# Mutating a nanobody against a Streptomyces colicin D immunity domain protein

The target was a colicin D immunity protein domain-containing protein from Streptomyces.

Target sequence: MNPRESLLKLIDVFLSGQDRSMQIVSQIEAVTIDYFLDSDVYEILSESVSLYRPGEGLPYMDEEEMAESLEEARRALVDDTGGSE

Starting nanobody, numbered sequentially along the chain: AVQLQASGGGFVQPGGSLRLSCAASGFTNNRFPMGWFRQAPGKEREFVSYIIWYKGRTYYEDSVKGRFTISRDNSKNTVYLQMNSLRAEDTATYYCAAQPIMGEPDSGEEYWGQGTQVTVSS

This is the structural model for those sequences.
């Protein structure tokens, strides 16, 4: 599975509600750092991943705010495909 | 070295206004959340306001909503807190903070500036 497909799968695990833990977000972070540092995906996620601590209140993000960022990142991944991967 | 330099504190009467500034330097990039916390004597430090670099989203603690406005000048890497309708309970030391983001050497650490005193008293 290429990195784009792997990242999309992880994002969908979060968005579906199957896993919204910090562990799944840590896996999303790892793939983003390894393969997407120079992309819109990094710009979209870098701050929200760093602030994700559900249940801890501001300034930390909860599940809904993290999901909004991941939906946007998902759109960027789909829109940014060159078609030949 | 990373530095956050806060300024703009002072003495003001209730209902007055102050504008705080926080200049950041020494970061490898400017794409990170910045904001303000405050601590009154005998109390725990509390969140006041944050601004996200991405799309400039802003967040406020409930007691300051509608009175305080955070903004950011990315060309100067400087964050401002416009404080209006100040009350005695806003008296505190105000601290600028920054959260380095993923992929940075210091990710997971918060950086803090020196505090600037805001005193609201008649």

Every structure and binding outcome here was predicted from a model of the interface, not measured.

1. I52R, in the binder's CDR2, left predicted affinity essentially unchanged. Arginine kept the isoleucine's packing against target E47 and added a salt bridge to it, while binder Q99 and M102 gained contacts. These additions brought no clear benefit, and the starting design was retained.

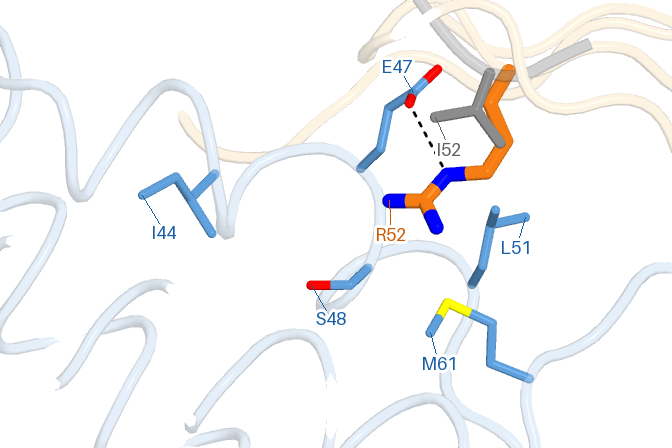
I52R near target E47, S48 and L51, with the old side chain gray, the new one orange and target residues blue. In every panel, a dashed line is a polar contact in that particular model; only those that persist from model to model count as bonds in the text.

2. With K55R in CDR2, predicted affinity stayed about level. Both lysine and arginine formed a salt bridge with target E72, suggesting that either positive side chain served. The mutation was not kept.

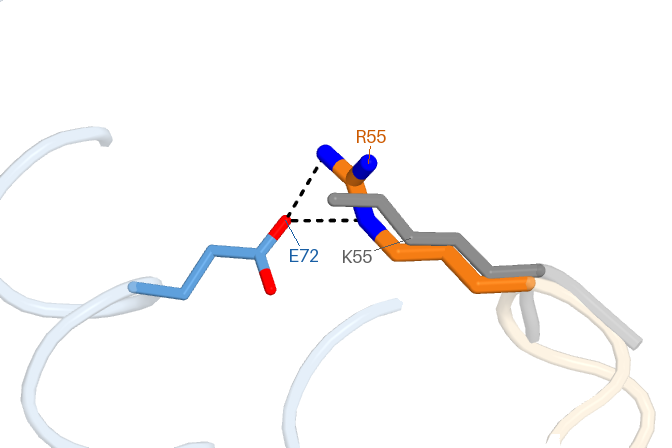
K55R beside target E72.

3. K55Y/P100T/M102V, spanning CDR2 and CDR3, decreased predicted affinity. Tyrosine replaced the salt bridge to target E72 with a hydrogen bond and packing, and position 100 still only grazed target S50. Valine at 102 lost side-chain packing on target T32, Y42 and L45 but gained I33 and S50. The lost charge pair may have mattered, though no mutation was isolated.

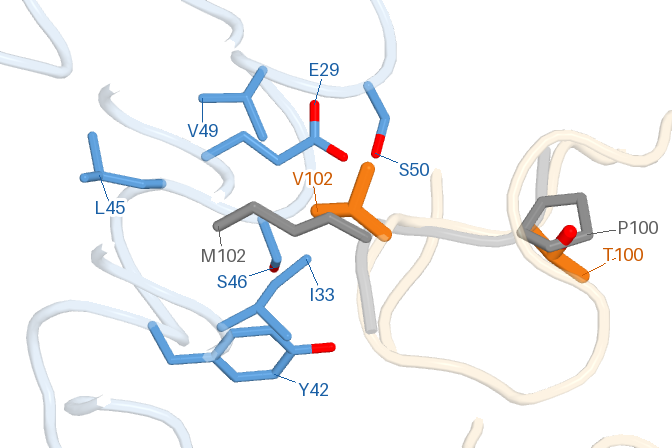
M102V and P100T with target E29, I33, Y42, S46 and S50.

4. The CDR3 pair I101V/G108Y increased predicted affinity and became the best design so far. Valine kept the packing on target S46 and E47 and added S50 on the same helix, and binder M102 reached target I33. Position 108 had no stable contact as either glycine or tyrosine. A better fit against the helix was plausible, but neither mutation could be credited alone.

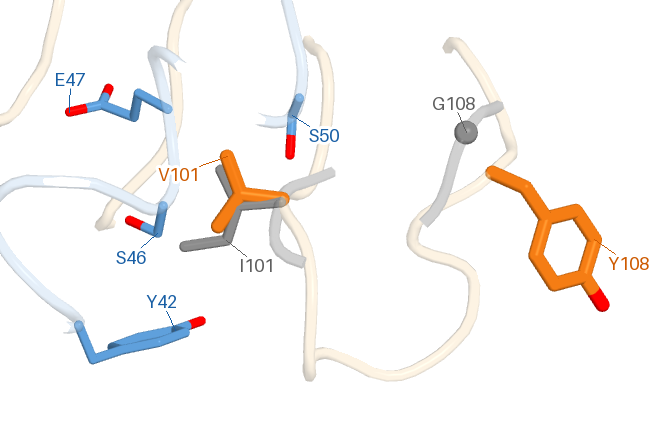
I101V and G108Y with target S46, E47 and S50.

5. K55R, repeated on this new background, again made no appreciable difference to predicted affinity. The salt bridge to target E72 persisted with arginine, and the design kept its lysine.

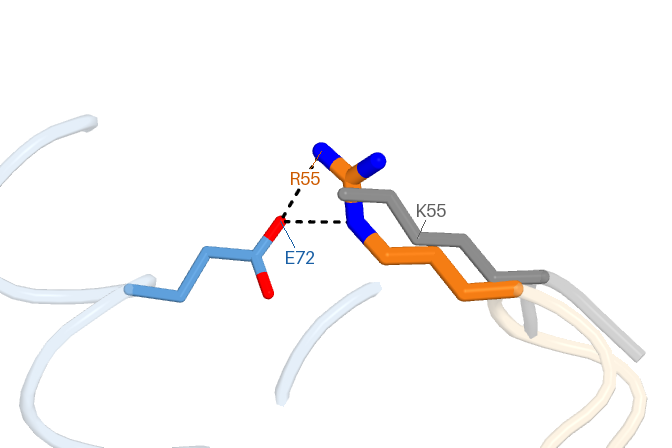
K55R and target E72.

6. Predicted affinity was lower with Y59P in CDR2. Tyrosine had lain against target L58 and E65, whereas proline reached only L58, and binder W53 and Y54 lost their packing on target E43. Proline is short and lacks a backbone NH, so it may have both reduced coverage and disturbed the neighboring loop.

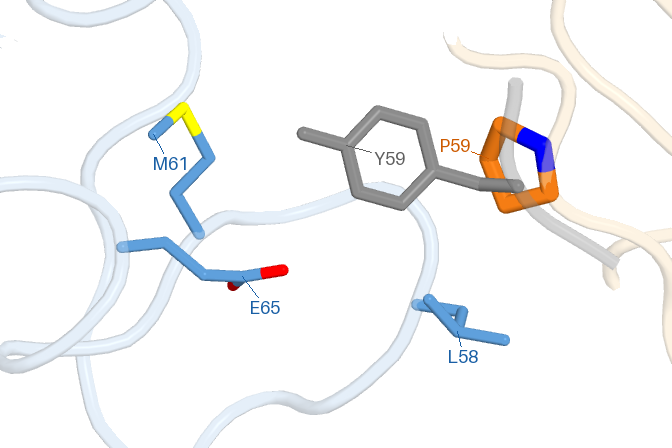
Y59P near target L58, M61 and E65.

7. P33N/I52K, in CDR1 and CDR2, sharply decreased predicted affinity. Binder P33 had rested on target E47 and L51, and I52 on target E47 and M61. The variant could not be placed reliably on the target, so its contacts were unknown. Polar replacements may have spoiled a closely packed patch.

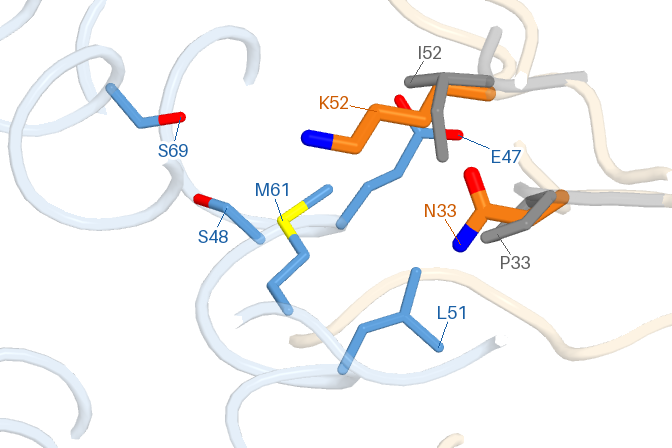
I52K and P33N, overlaid on the earlier design's pose, near target E47, L51 and M61.

8. For Y54L/R57L/G103A, in CDR2 and CDR3, predicted affinity was far lower, and no dependable binding arrangement emerged. Y54 had packed against target E43, I44 and E72 and hydrogen-bonded to E72, R57 had paired with target E68, and G103 had only brushed target I33. Leucine offers neither a hydroxyl nor a charge, which probably suited this acidic surface poorly.

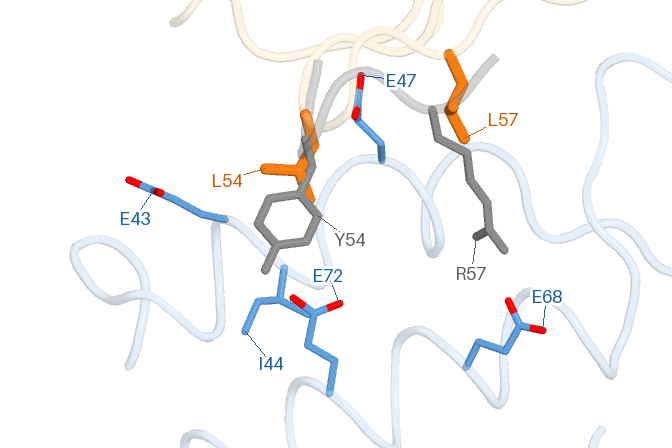
Y54L and R57L with target E43, I44, E68 and E72.

9. Predicted affinity decreased with Y54W/Y59L/E104R. Tryptophan preserved the contacts of Y54, and position 104 in CDR3 stayed at the fringe of target Y42. Leucine at 59 gave up the packing on target L58 and E65, and binder V101 lost target S50. As in variant 6, removing Y59 was a plausible cost, though here it was not isolated.

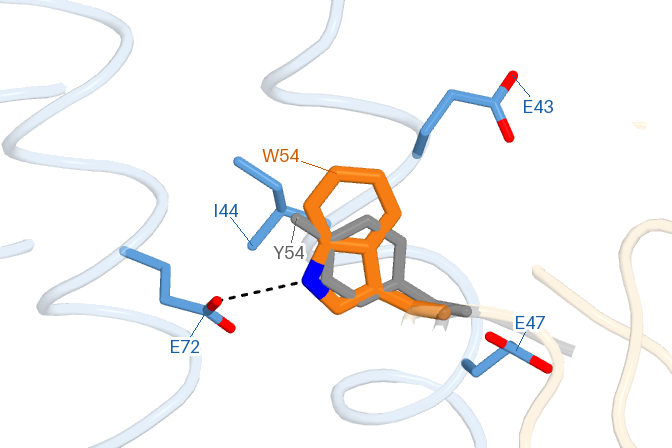
Y54W among target E43, I44, E47 and E72.

10. R31F/Y59E gave lower predicted affinity. Phenylalanine in CDR1 removed a salt bridge to target E43 and made only glancing contacts. Glutamate at 59 still met target L58 but put a negative charge near target E65. Either change could have been costly, even though binder R57 gained a salt bridge to E65.

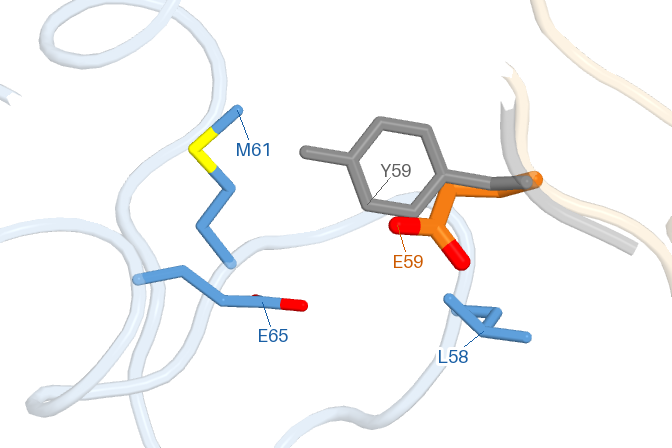
Y59E near target L58, M61 and E65.

11. With I52R/K55Y/E104A, predicted affinity decreased. R52 formed a salt bridge with target E47, but Y55 scarcely reached target E72, and A104 had no lasting contact. Binder V101 and M102 also lost interactions with target S50. This variant shared K55Y with variant 3, suggesting that a positive charge at 55 was useful.

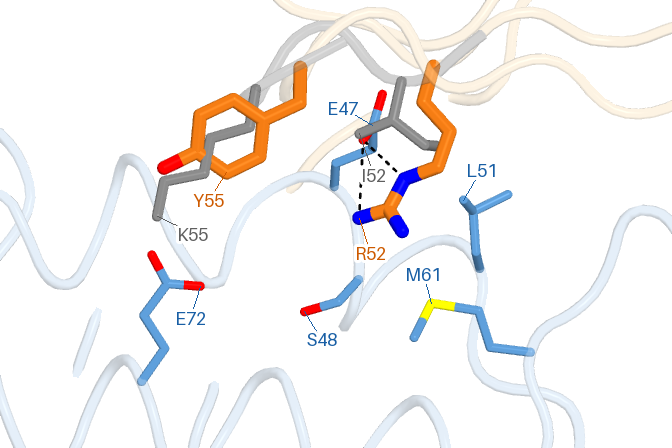
I52R and K55Y with target E47, L51 and E72.

12. Q99F, in CDR3, gave higher predicted affinity and joined I101V/G108Y in the best design so far. Glutamine had made no stable contact in the preceding design, whereas phenylalanine packed against P59 in a target loop. Aromatic rings sit well on proline, which likely explained the gain. Binder Y50 also gained a hydrogen bond to that proline's backbone, and R57 switched from target E68 to E72.

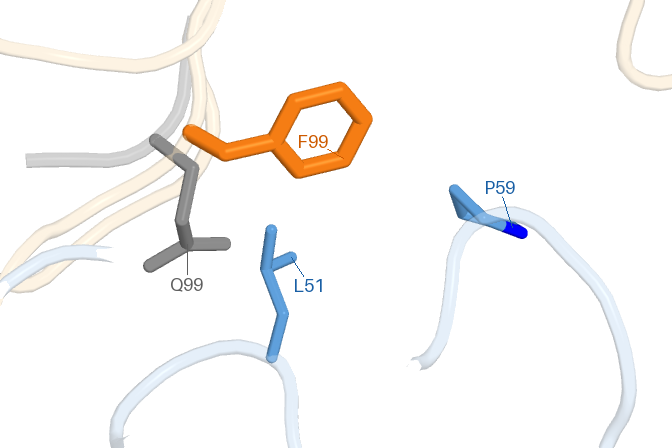
Q99F beside target L51 and P59.

13. P33R/G103M/E110F, in CDR1 and CDR3, greatly decreased predicted affinity, and the modeled complex was too uncertain to interpret. P33 had packed against target E47, while G103 had been marginal and E110 had lacked a steady partner. As in variant 7, losing the compact proline was a possible cause, but the bulkier CDR3 residues could also have interfered.

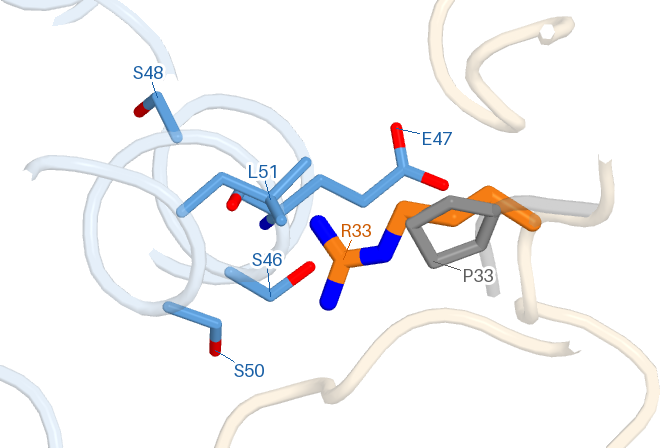
P33R near target S46, E47 and L51.

14. Predicted affinity was much lower for P33R/Y54M, again without a trustworthy placement. The mutations removed the proline next to target E47 and the aromatic ring against target E43, I44 and E72. Each variant replacing P33 had fared very poorly, although always with other mutations present.

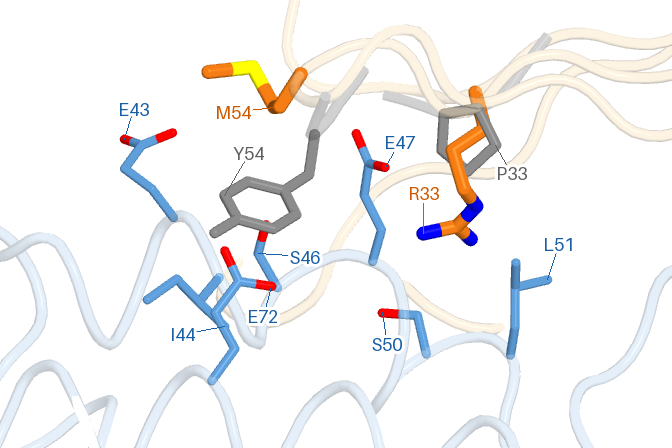
Y54M and P33R with target E43, I44, E47 and E72.

15. R57K/F99P decreased predicted affinity. Lysine kept a salt bridge, to target E68 in place of E72. Proline at 99 touched target L51 instead of P59, and binder V101 came away from target S46 and E47. Since the charge at 57 was conserved, the lost aromatic ring and altered CDR3 seemed the likelier cause.

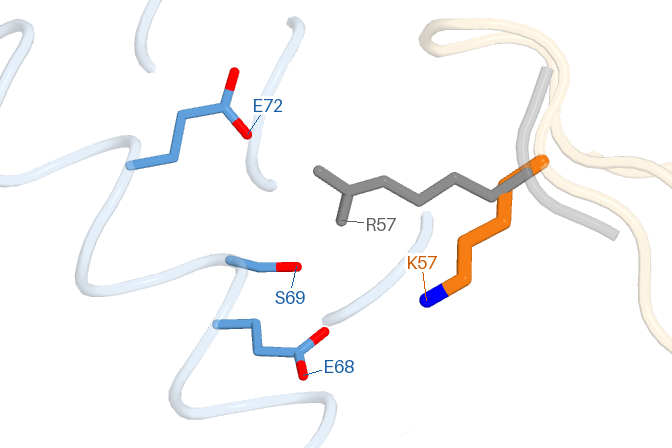
R57K near target E68, S69 and E72.

16. The CDR2 combination I52R/Y54R/K55R produced a large decrease in predicted affinity. R52 formed a salt bridge with target E65, and R54 and R55 both paired with target E72. However, position 54 stopped packing on target E43 and E72, and binder F47 and Y50 lost packing on target P59 and L51, respectively. Extra charge pairs apparently could not replace a close fit.

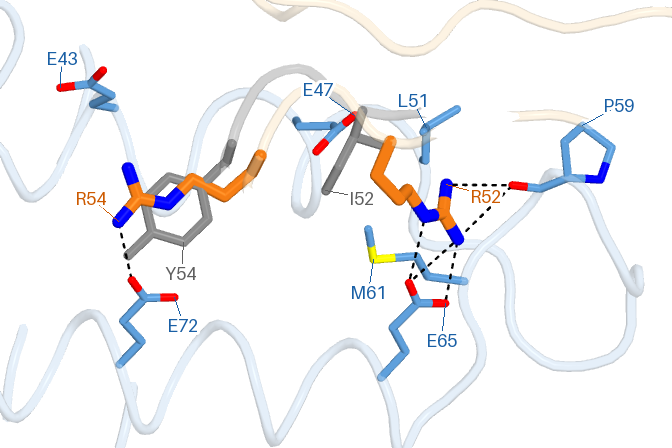
Y54R and I52R with target E43, E47, E65 and E72.

17. F32Y/M102K left predicted affinity about the same and was not carried forward. Position 32 in CDR1 remained marginal to target E47. Lysine at 102 retained packing on target E29 and a backbone hydrogen bond to target Y42 but shed methionine's other contacts. Those may have mattered less than they appeared to, or a positive charge near E29 may have compensated.

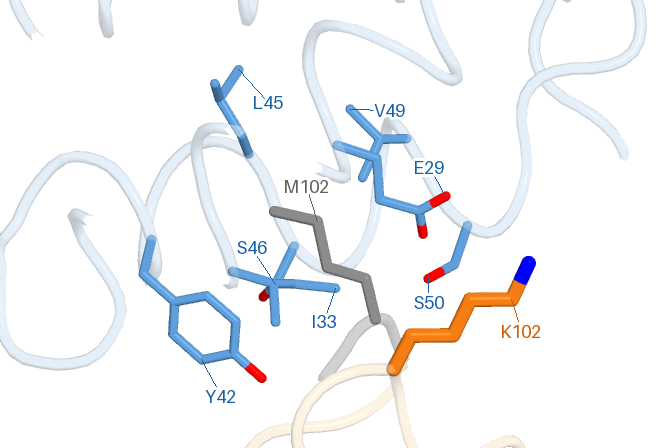
M102K with target E29, Y42, S46 and V49.

18. With I52R/P105D/D106G, predicted affinity increased greatly, making this the best design so far. Where isoleucine had made only faint contact, arginine packed against target E47, S48 and L51 and formed a salt bridge with E47. Binder R57 moved from target E72 to E65 and E68. CDR3 positions 105 and 106 had no stable contact before or after. Because I52R alone had been neutral in variant 1, its contacts did not fully explain the gain; a reshaped CDR3 or the earlier mutations may have contributed.

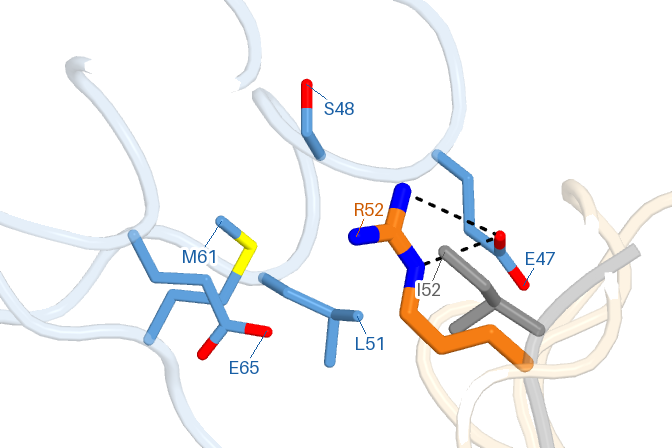
I52R among target E47, S48, L51 and M61.

19. Y50N/W53F/Y54L, all in CDR2, left predicted affinity far lower. N50 still touched target P59, but positions 53 and 54 lost their packing on target E43, and L54 no longer met target E72. Binder R52 also lost its salt bridge to target E47. The backbone hydrogen bonds to E47 survived, suggesting that they were insufficient without the larger side chains.

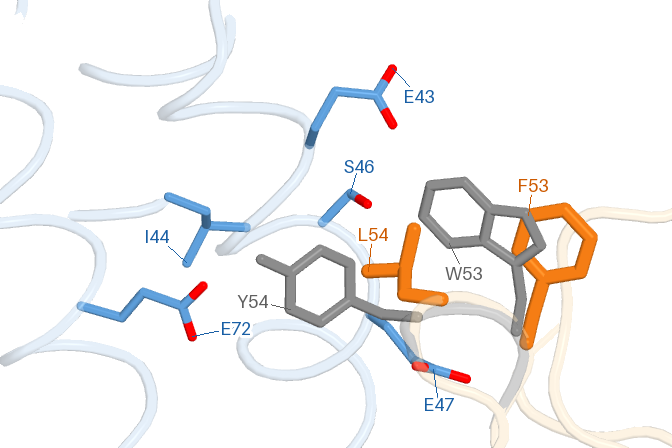
Y54L and W53F with target E43, I44, E47 and E72.

The best design overall was variant 18, carrying I52R/Q99F/I101V/P105D/D106G/G108Y. Its interface was modeled confidently, and its predicted affinity was far higher than that of the starting nanobody.

Final sequence: AVQLQASGGGFVQPGGSLRLSCAASGFTNNRFPMGWFRQAPGKEREFVSYIRWYKGRTYYEDSVKGRFTISRDNSKNTVYLQMNSLRAEDTATYYCAAFPVMGEDGSYEEYWGQGTQVTVSS

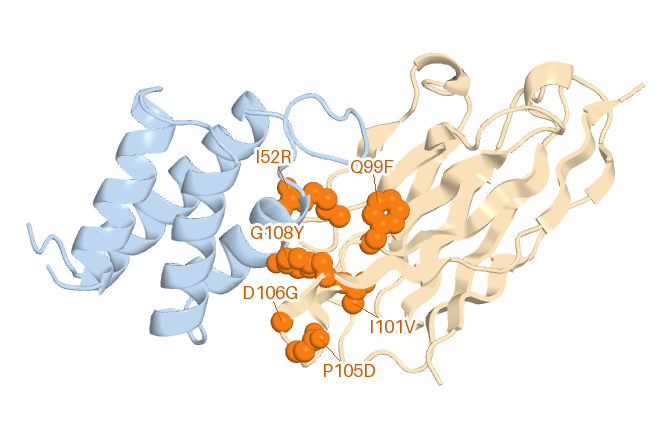
The final complex, with the target pale blue, the binder pale orange and the side chains that differ from the start as orange spheres.

The predictions favored a binder that combined aromatic packing with well-placed positive charges along the target's acidic helices. Binder R52 paired with target E47, K55 with E72, and R57 with E65 and E68, and arginine served equally well at 55. Binder W53 and Y54 covered target E43 and made backbone hydrogen bonds to E47, with Y54 also reaching I44 and E72. The compact binder P33 sat against target E47 and L51.

Around the target's L58–Y60 loop, the models favored aromatic side chains: framework F37 and F47, together with Y50, Y59 and F99. Single mutations supported the rings at 59 and 99 most directly. In the final model, binder P100 lay against target S50 and L51, and Y108 hydrogen-bonded to target E29, while binder R31, V101 and M102 were no longer among the main contacts.

The predictions disfavored replacing P33, Y54 or Y59, removing the positive charge at 55, placing an acid beside target E65, and trading aromatic packing for more arginines. Most of these cautions came from combined mutations, so the share of each position remained an inference.